Q: How does a binder grip a surface where greasy side chains lie among charged ones? That is the problem at this largely helical site on mouse glutathione-specific gamma-glutamylcyclotransferase 1.

The target is: MKQESASQSTPPPSLSPAPSSAQPSWGDGDPQALWIFGYGSLVWKPDFAYSDSRVGFVRGYSRRFWQGDTFHRGSDKMPGRVVTLLEDREGCTWGVAYQVRGEQVNEALKYLNVREAVLGGYDTKEVTFYPQDTPDQPLTALAYVATPQNPGYLGPAPEEVIATQILACRGFSGHNLEYLLRLADFMQLCGPQAQDEHLEAIVDAVGTLLPCSYLPEQPLALT

The starting minibinder is: MLDEDAFELFKLFMRLLNYRARRASRTLPPEDREDFAREFSSFTSNLRSLFLRIYRKSRRRRR

Computed backbone of the complex, before any changes:
Amino acid sequence: MKQESASQSTPPPSLSPAPSSAQPSWGDGDPQALWIFGYGSLVWKPDFAYSDSRVGFVRGYSRRFWQGDTFHRGSDKMPGRVVTLLEDREGCTWGVAYQVRGEQVNEALKYLNVREAVLGGYDTKEVTFYPQDTPDQPLTALAYVATPQNPGYLGPAPEEVIATQILACRGFSGHNLEYLLRLADFMQLCGPQAQDEHLEAIVDAVGTLLPCSYLPEQPLALT
Amino acid sequence: MLDEDAFELFKLFMRLLNYRARRASRTLPPEDREDFAREFSSFTSNLRSLFLRIYRKSRRRRR
Repeated sequence: MKQESASQSTPPPSLSPAPSSAQPSWGDGDPQALWIFGYGSLVWKPDFAYSDSRVGFVRGYSRRFWQGDTFHRGSDKMPGRVVTLLEDREGCTWGVAYQVRGEQVNEALKYLNVREAVLGGYDTKEVTFYPQDTPDQPLTALAYVATPQNPGYLGPAPEEVIATQILACRGFSGHNLEYLLRLADFMQLCGPQAQDEHLEAIVDAVGTLLPCSYLPEQPLALT
Repeated sequence: MLDEDAFELFKLFMRLLNYRARRASRTLPPEDREDFAREFSSFTSNLRSLFLRIYRKSRRRRR
């Protein structure tokens, strides 16, 4: 299994990863466009400068809340749940590709590579990205994927268990529930073709688990 | 009394309600979607206003 998420245990990236099959093009000028694919918190909070962004999807990967976070969305005692990618021949994952150019390339890769080198357990992957508005014009993007060797890896669990963990966790960046709902909002903006059953099952479970018992024992008569 | 954490949780619950309402409205006939959206928006607006009034009163008393 391979995972890369700008949303993992590092600061929620205000997110913001190149086609690597290109020749030694960085010194040659245009097109020195590097595309970085975000599929976690990068979709709403890139942390690096970029010159363009495109909503769309990659094939061959499924998004899973199998990566843990003990600082931003959880603690050592109660690790939060964030996303990674699983190689999946029939999978499709929606996200945002960010274009970086010139000096932005080195800055973005430095930010992402330093983070991943310190933590370990990430792979970089070239992925074929299909823009939503021009799916017949795919582009090559770079994705960072956390692997089971990542120190924060929690692995598979039923969506109801993941939802329970998300509801219980907060960290330096806030509630793990915020991470889930911001990603869910992004998926709704993509439209019904972007359906992500794993994510939807977690959101549904959260809605079932949220009790009105937080309210006073005399419930408000609003409904 | 409401504190900052409770206010943040309320905002997340409102986000969840909006998410589920948008998904549910897709199952309605097109002619019913506008009525649903109007009624839901009125409900959530009233709920937000109530919570904000309580929250503001809580913060003022802490002064």

A: It has to cover the nonpolar parts while leaving the charges partners or access to water. Here the binder's first helix faces the site. Positions up to 63 are the binder's, and every higher number is the target's. All structures and binding changes are computed predictions, not measurements.

Q: Binder L12 rests against target H175, L177 and E178, R22 engages D185 and Q188, and R26 and L50 only graze the target. How does L12E+R22T+R26L+L50V change predicted affinity?

A: It probably lowers it, and the binder cannot be placed reliably. Putting a carboxylate beside E178 and removing the salt bridge to D185 are both plausible costs.

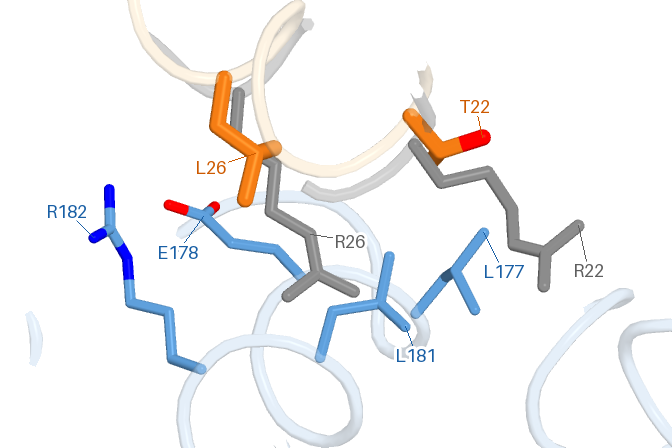
R22T+R26L near target L177, E178, L181 and R182, with the old binder overlaid on the new pose, old side chains gray, new ones orange and target residues blue. Only one of the repeated predictions is pictured each time, with dashes for its possible hydrogen bonds; the discussion ignores those that don't recur across predictions.

Q: L16 touches L181, Y19 touches A184, Q188 and V203, R20 pairs with D204, and R26 brushes Q188. Does L16I+Y19H+R20H+R26F weaken or strengthen the modelled association?

A: It weakens it. The new contacts are uncertain, but histidine, short and mostly neutral, may replace neither tyrosine's packing nor arginine's charge.

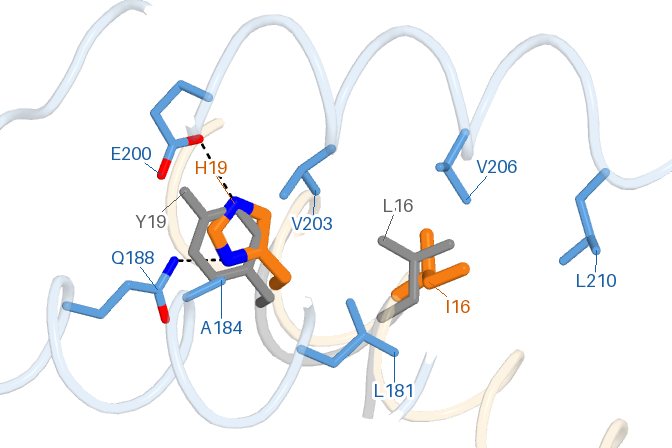
Y19H+L16I with target L181, A184, Q188 and V203.

Q: D5 forms a salt bridge to R170 and a hydrogen bond to H175. Changing it along with L16 and R22 gives D5L+L16Y+R22N. Is that bad news for binding?

A: Yes, predicted binding suffers, and no dependable arrangement emerges. Lost charge pairs or crowding near L181 could be responsible.

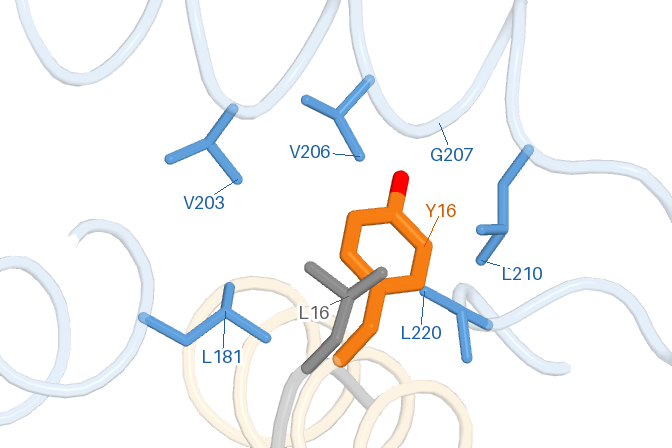
L16Y among target L181, V203, V206 and L210.

Q: L9 leans on H175. R15 lies against L181 and pairs with D185, close to the positive R182. True or false: L9M+R15Y would boost predicted affinity.

A: False; it goes down. With the geometry unresolved, neither mutation can be singled out.

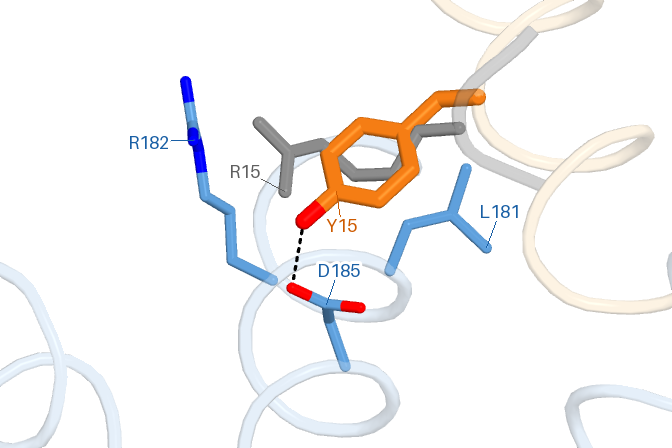
R15Y beside target L181, R182 and D185.

Q: F13 contacts L210. Is binding enhanced by F13Y+R15Y, which again replaces the arginine paired with D185?

A: No, it is predicted to diminish. The model leaves unclear whether either new hydroxyl finds a partner on this baseline.

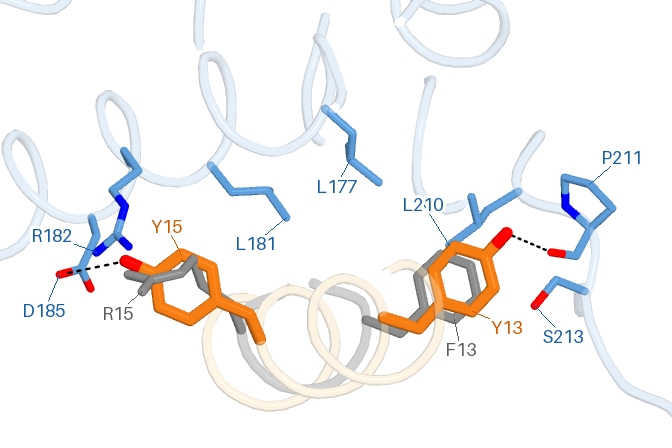
F13Y+R15Y with target L177, L181, D185 and L210.

Q: L50, on the second helix, just brushes L222. How does R15Y+L50S change expected affinity?

A: It probably lowers it, again without a trustworthy placement. R15Y recurs in these losses, suggesting that the starting sequence tolerates it poorly, though it never appears alone.

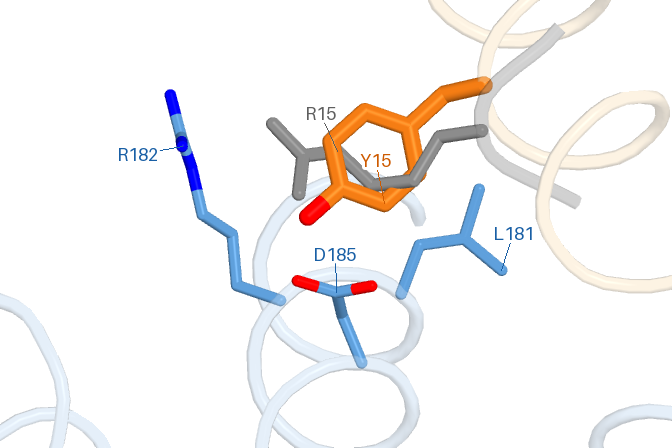
R15Y facing target L181, R182 and D185.

Q: D5Q+L9T+F13Y alters the residues touching R170, H175 and L210. Does it weaken or strengthen the association?

A: The prediction is that it weakens it. The contacts cannot be read with confidence, but glutamine lacks aspartate's charge, and threonine offers less nonpolar surface than leucine.

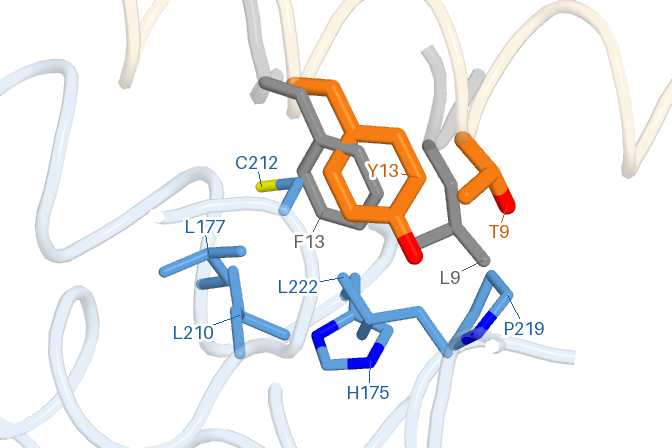
L9T+F13Y near target H175, L177 and L210.

Q: R23 pairs with D204. Is D5Y+F13S+R22Y+R23Y, which also changes the partners of R170, L210 and D185, bad news?

A: Yes, computed binding suffers. The binder's position is uncertain, though stripping out salt bridges while shrinking a hydrophobic side chain is a likely cause.

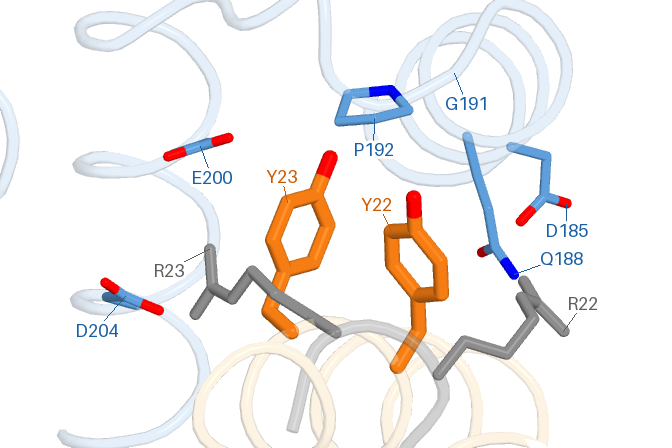
R22Y+R23Y with target D185, Q188, E200 and D204.

Q: D5 and R23 pair with R170 and D204, while A6 has no lasting contact. True or false: D5L+A6Y+R23K would boost affinity.

A: False; predicted affinity stays about level, with no reliable structure to explain why. The starting design remains the baseline.

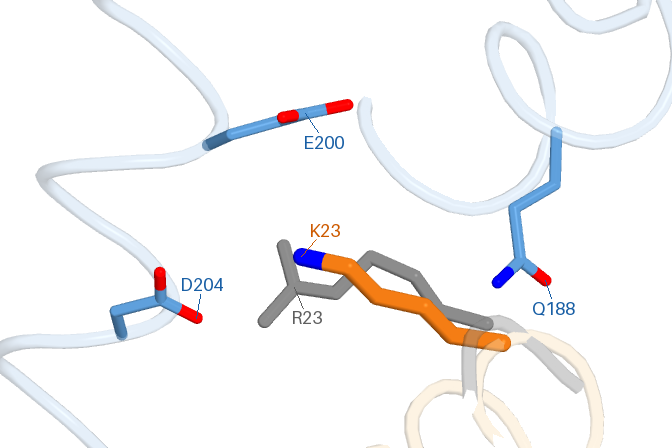
R23K near target Q188, E200 and D204.

Q: L9 meets H175, Y19 covers A184, Q188 and V203, and R23 reaches D204. Is binding enhanced by L9M+Y19L+R23K?

A: Yes, slightly, in the prediction, and this becomes the baseline. M9 keeps H175 and K23 keeps D204, while L19 settles against L181, A184, D185 and Q188. R22 loses its bridge to D185. Leucine may fit better beside L181, but the mutations share the credit.

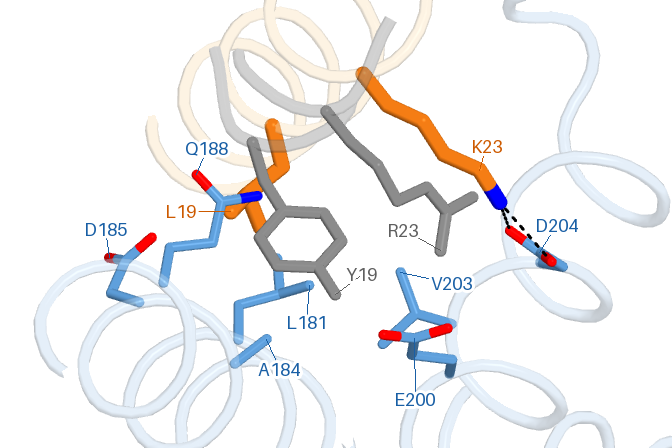
Y19L+R23K with target L181, A184, D185, Q188 and D204.

Q: On this baseline F13 still touches L210, and R15 still sits by L181, R182 and D185. How does F13Y+R15Y change affinity now?

A: It is predicted to raise it greatly, and both mutations carry forward. Y13 contacts L177 as well as L210. Y15 lies on L181 and D185 and hydrogen-bonds to the latter. R22 regains D185, K23 switches from D204 to E200, R26 bonds to the Q188 backbone, and L19 leaves A184.

Tyrosine plausibly avoids repulsion from R182 while still serving D185. Yet the same pair hurts the starting design, so its benefit apparently depends on one or more of M9, L19 and K23.

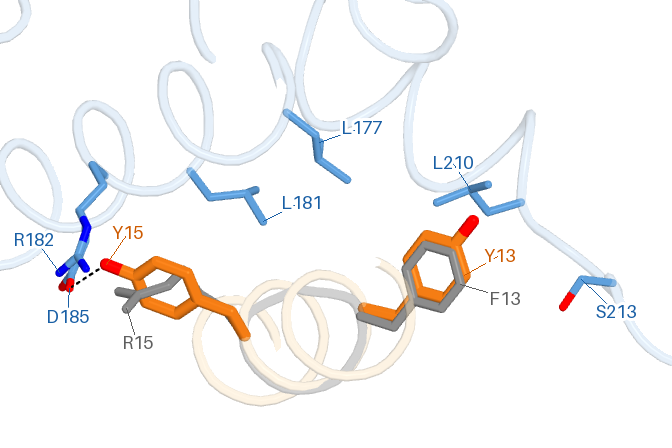
F13Y+R15Y beside target L177, L181, R182, D185 and L210.

Q: A21, I54 and R56 make no consistent target contact. Does A21G+I54E+R56D weaken or strengthen the modelled association?

A: It weakens it. The replacements also stay off the target, but R22 stops resting against Q188, and binder E39 and S42 reach L222 and T223. Glycine might loosen the helix, though the contacts offer no clear explanation.

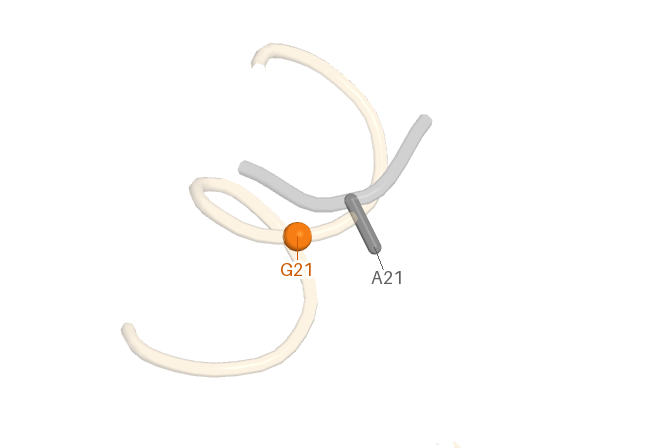
A21G, with no target residue close enough to draw.

Q: R20 pairs with D204, whereas D35, Y55 and R56 lack regular target partners. Is R20Q+D35E+Y55N+R56D bad news?

A: No, it is predicted to be neutral, so the baseline stands. Q20 only skims Q188, V203 and D204, and binder E8 picks up H175. The salt bridge from position 20 seems dispensable here.

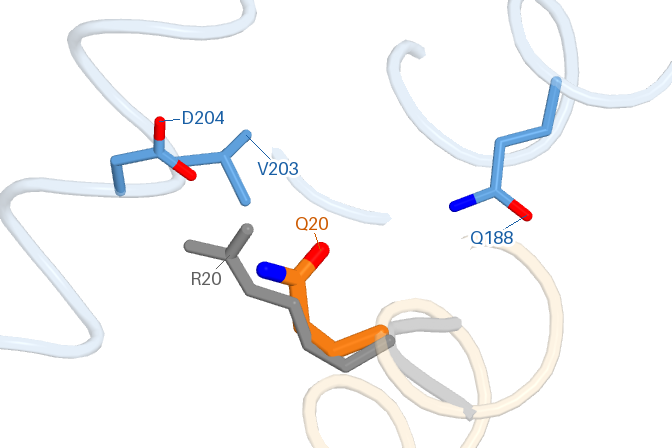
R20Q near target Q188, V203 and D204.

Q: L2, A21, I54 and K57 all lie outside the interface. True or false: L2S+A21G+I54E+K57P would boost affinity.

A: False; computed affinity stays level, and the baseline holds. E54 meets P216 and Q218, M1 and M9 reach Y214, and E8 pairs with R170, while Y13 loses L177. These gains may offset the helix cost of glycine and proline. Evidently A21G+I54E does not always bring a loss.

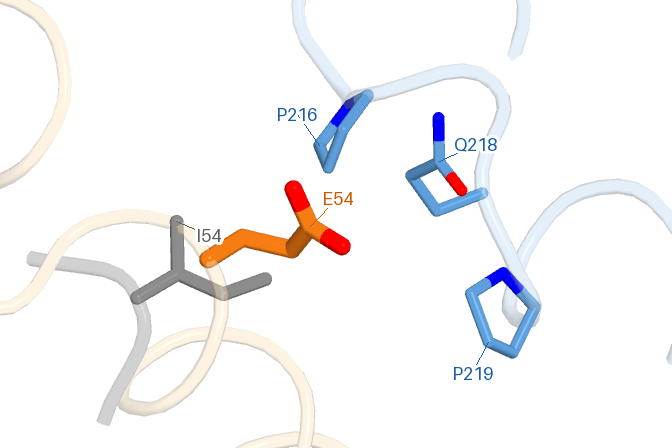
I54E near target P216, Q218 and P219, with the old binder overlaid on the new pose.

Q: S25, S41 and S58 have no firm hold on the target either. Is binding enhanced by S25Y+S41K+S58A?

A: No, predicted binding is essentially unaltered, and the mutations are dropped. None engages the target. L12 gains L181 and E8 gains H175, but E8 also approaches the like-charged E178, perhaps cancelling any benefit.

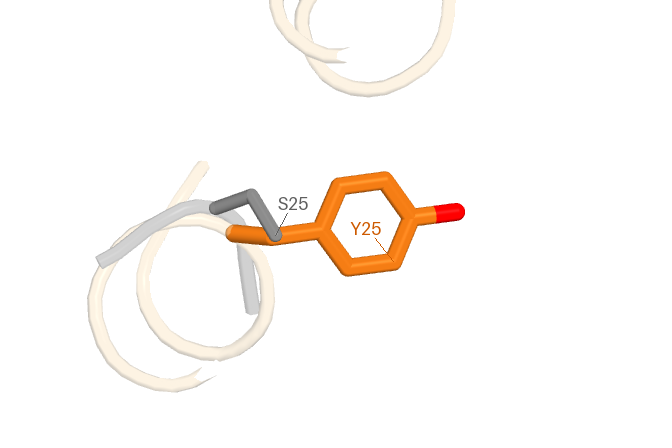
S25Y, with no target residue near enough to show.

Q: Y15 and L19 both lie on L181 and D185, with hydrogen bonds to D185 and Q188 respectively, and S41 is free of the target. How does Y15M+L19I+S41E change predicted affinity?

A: It probably leaves it unchanged, so the baseline stays. M15 covers L181, R182 and D185 without the hydrogen bond, and I19 keeps leucine's contacts. The binder shifts: Y13 leaves L177 and L210 to join L17 at C212, R20 loses D204, and E8 nears E178. Packing may matter more than the hydroxyl at position 15.

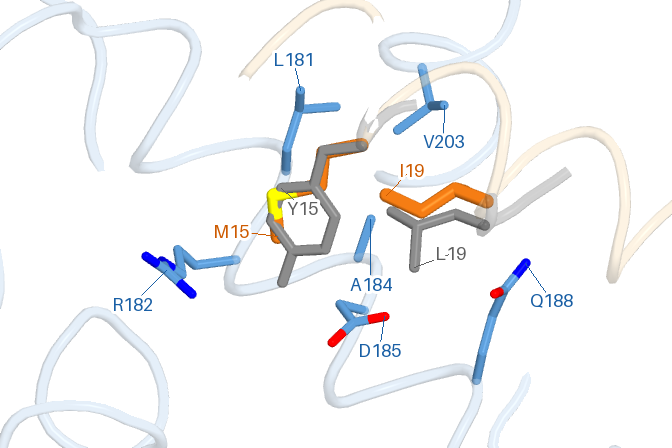
Y15M+L19I with target L181, R182, D185 and Q188.

Q: A24, E31, F40 and L50 have no persistent target contacts in the baseline. Does A24I+E31G+F40H+L50S weaken or strengthen the association?

A: It strengthens it in the model, making this the new baseline. The new residues also stay clear of the target, and Y13 loses L177, so the contacts do not explain the gain. An effect on how the binder's helices sit together is only a guess.

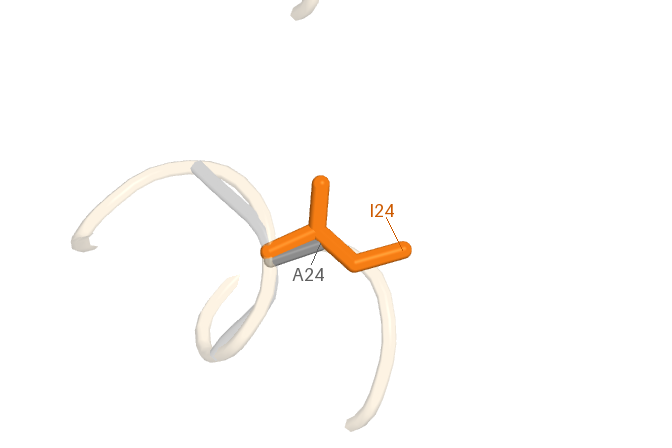
A24I, with no target residue within drawing range.

Q: Y15 now touches L181, R182 and D185, and L19 touches L181, D185 and Q188. R20 holds D204 and the V203 backbone, while S58 has no target partner. Is Y15M+L19I+R20Q+S58A bad news?

A: No, expected binding is about the same, and the baseline is kept. M15 and I19 preserve the packing as the binder shifts. Q20 meets Y214 and bonds to its backbone, Y13 bonds to the backbones of P211 and C212, and E8 nears E178. The new bonds may compensate for those lost.

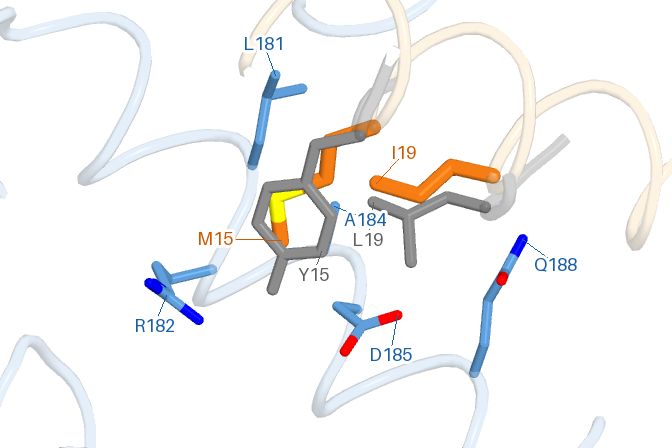
Y15M+L19I beside target L181, R182, A184, D185 and Q188.

Q: Which design comes out best overall?

A: The one carrying L9M+Y19L+R23K, then F13Y+R15Y, then A24I+E31G+F40H+L50S. It is predicted to bind far better than the start, with moderate confidence in its interface.

Its sequence is: MLDEDAFEMFKLYMYLLNLRARKISRTLPPGDREDFAREHSSFTSNLRSSFLRIYRKSRRRRR

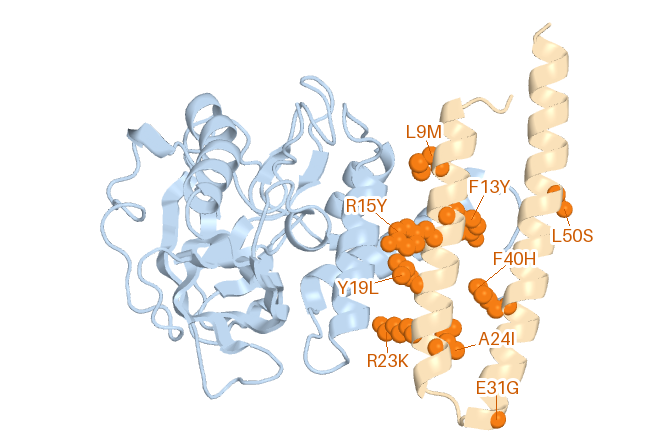
The whole final complex, with the target pale blue, the binder pale orange and side chains that differ from the start as orange spheres.

Q: So what does this target want from a binder?

A: The predictions favor a helix with an uncharged packing face. Binder L12, Y15, L16 and L19 gather around target L181, while M9 covers H175 and Y13 covers L210. Tyrosine suits positions 13 and 15, but only once the M9, L19 and K23 set is present. Methionine at 15 with isoleucine at 19 does about as well.

Around that face, they favor complementary polar groups: D5 for R170 and H175, R22 for D185 and Q188, K23 for E200, and R26 for the Q188 backbone. Position 20 tolerates glutamine.

They disfavor combinations that put an acid at 12, small polar residues at 9 or 13, or replacements at 16 or 22, although none of those effects is isolated. Mutations away from the interface can move predicted binding either way, and a pair that fails on one baseline can succeed on another.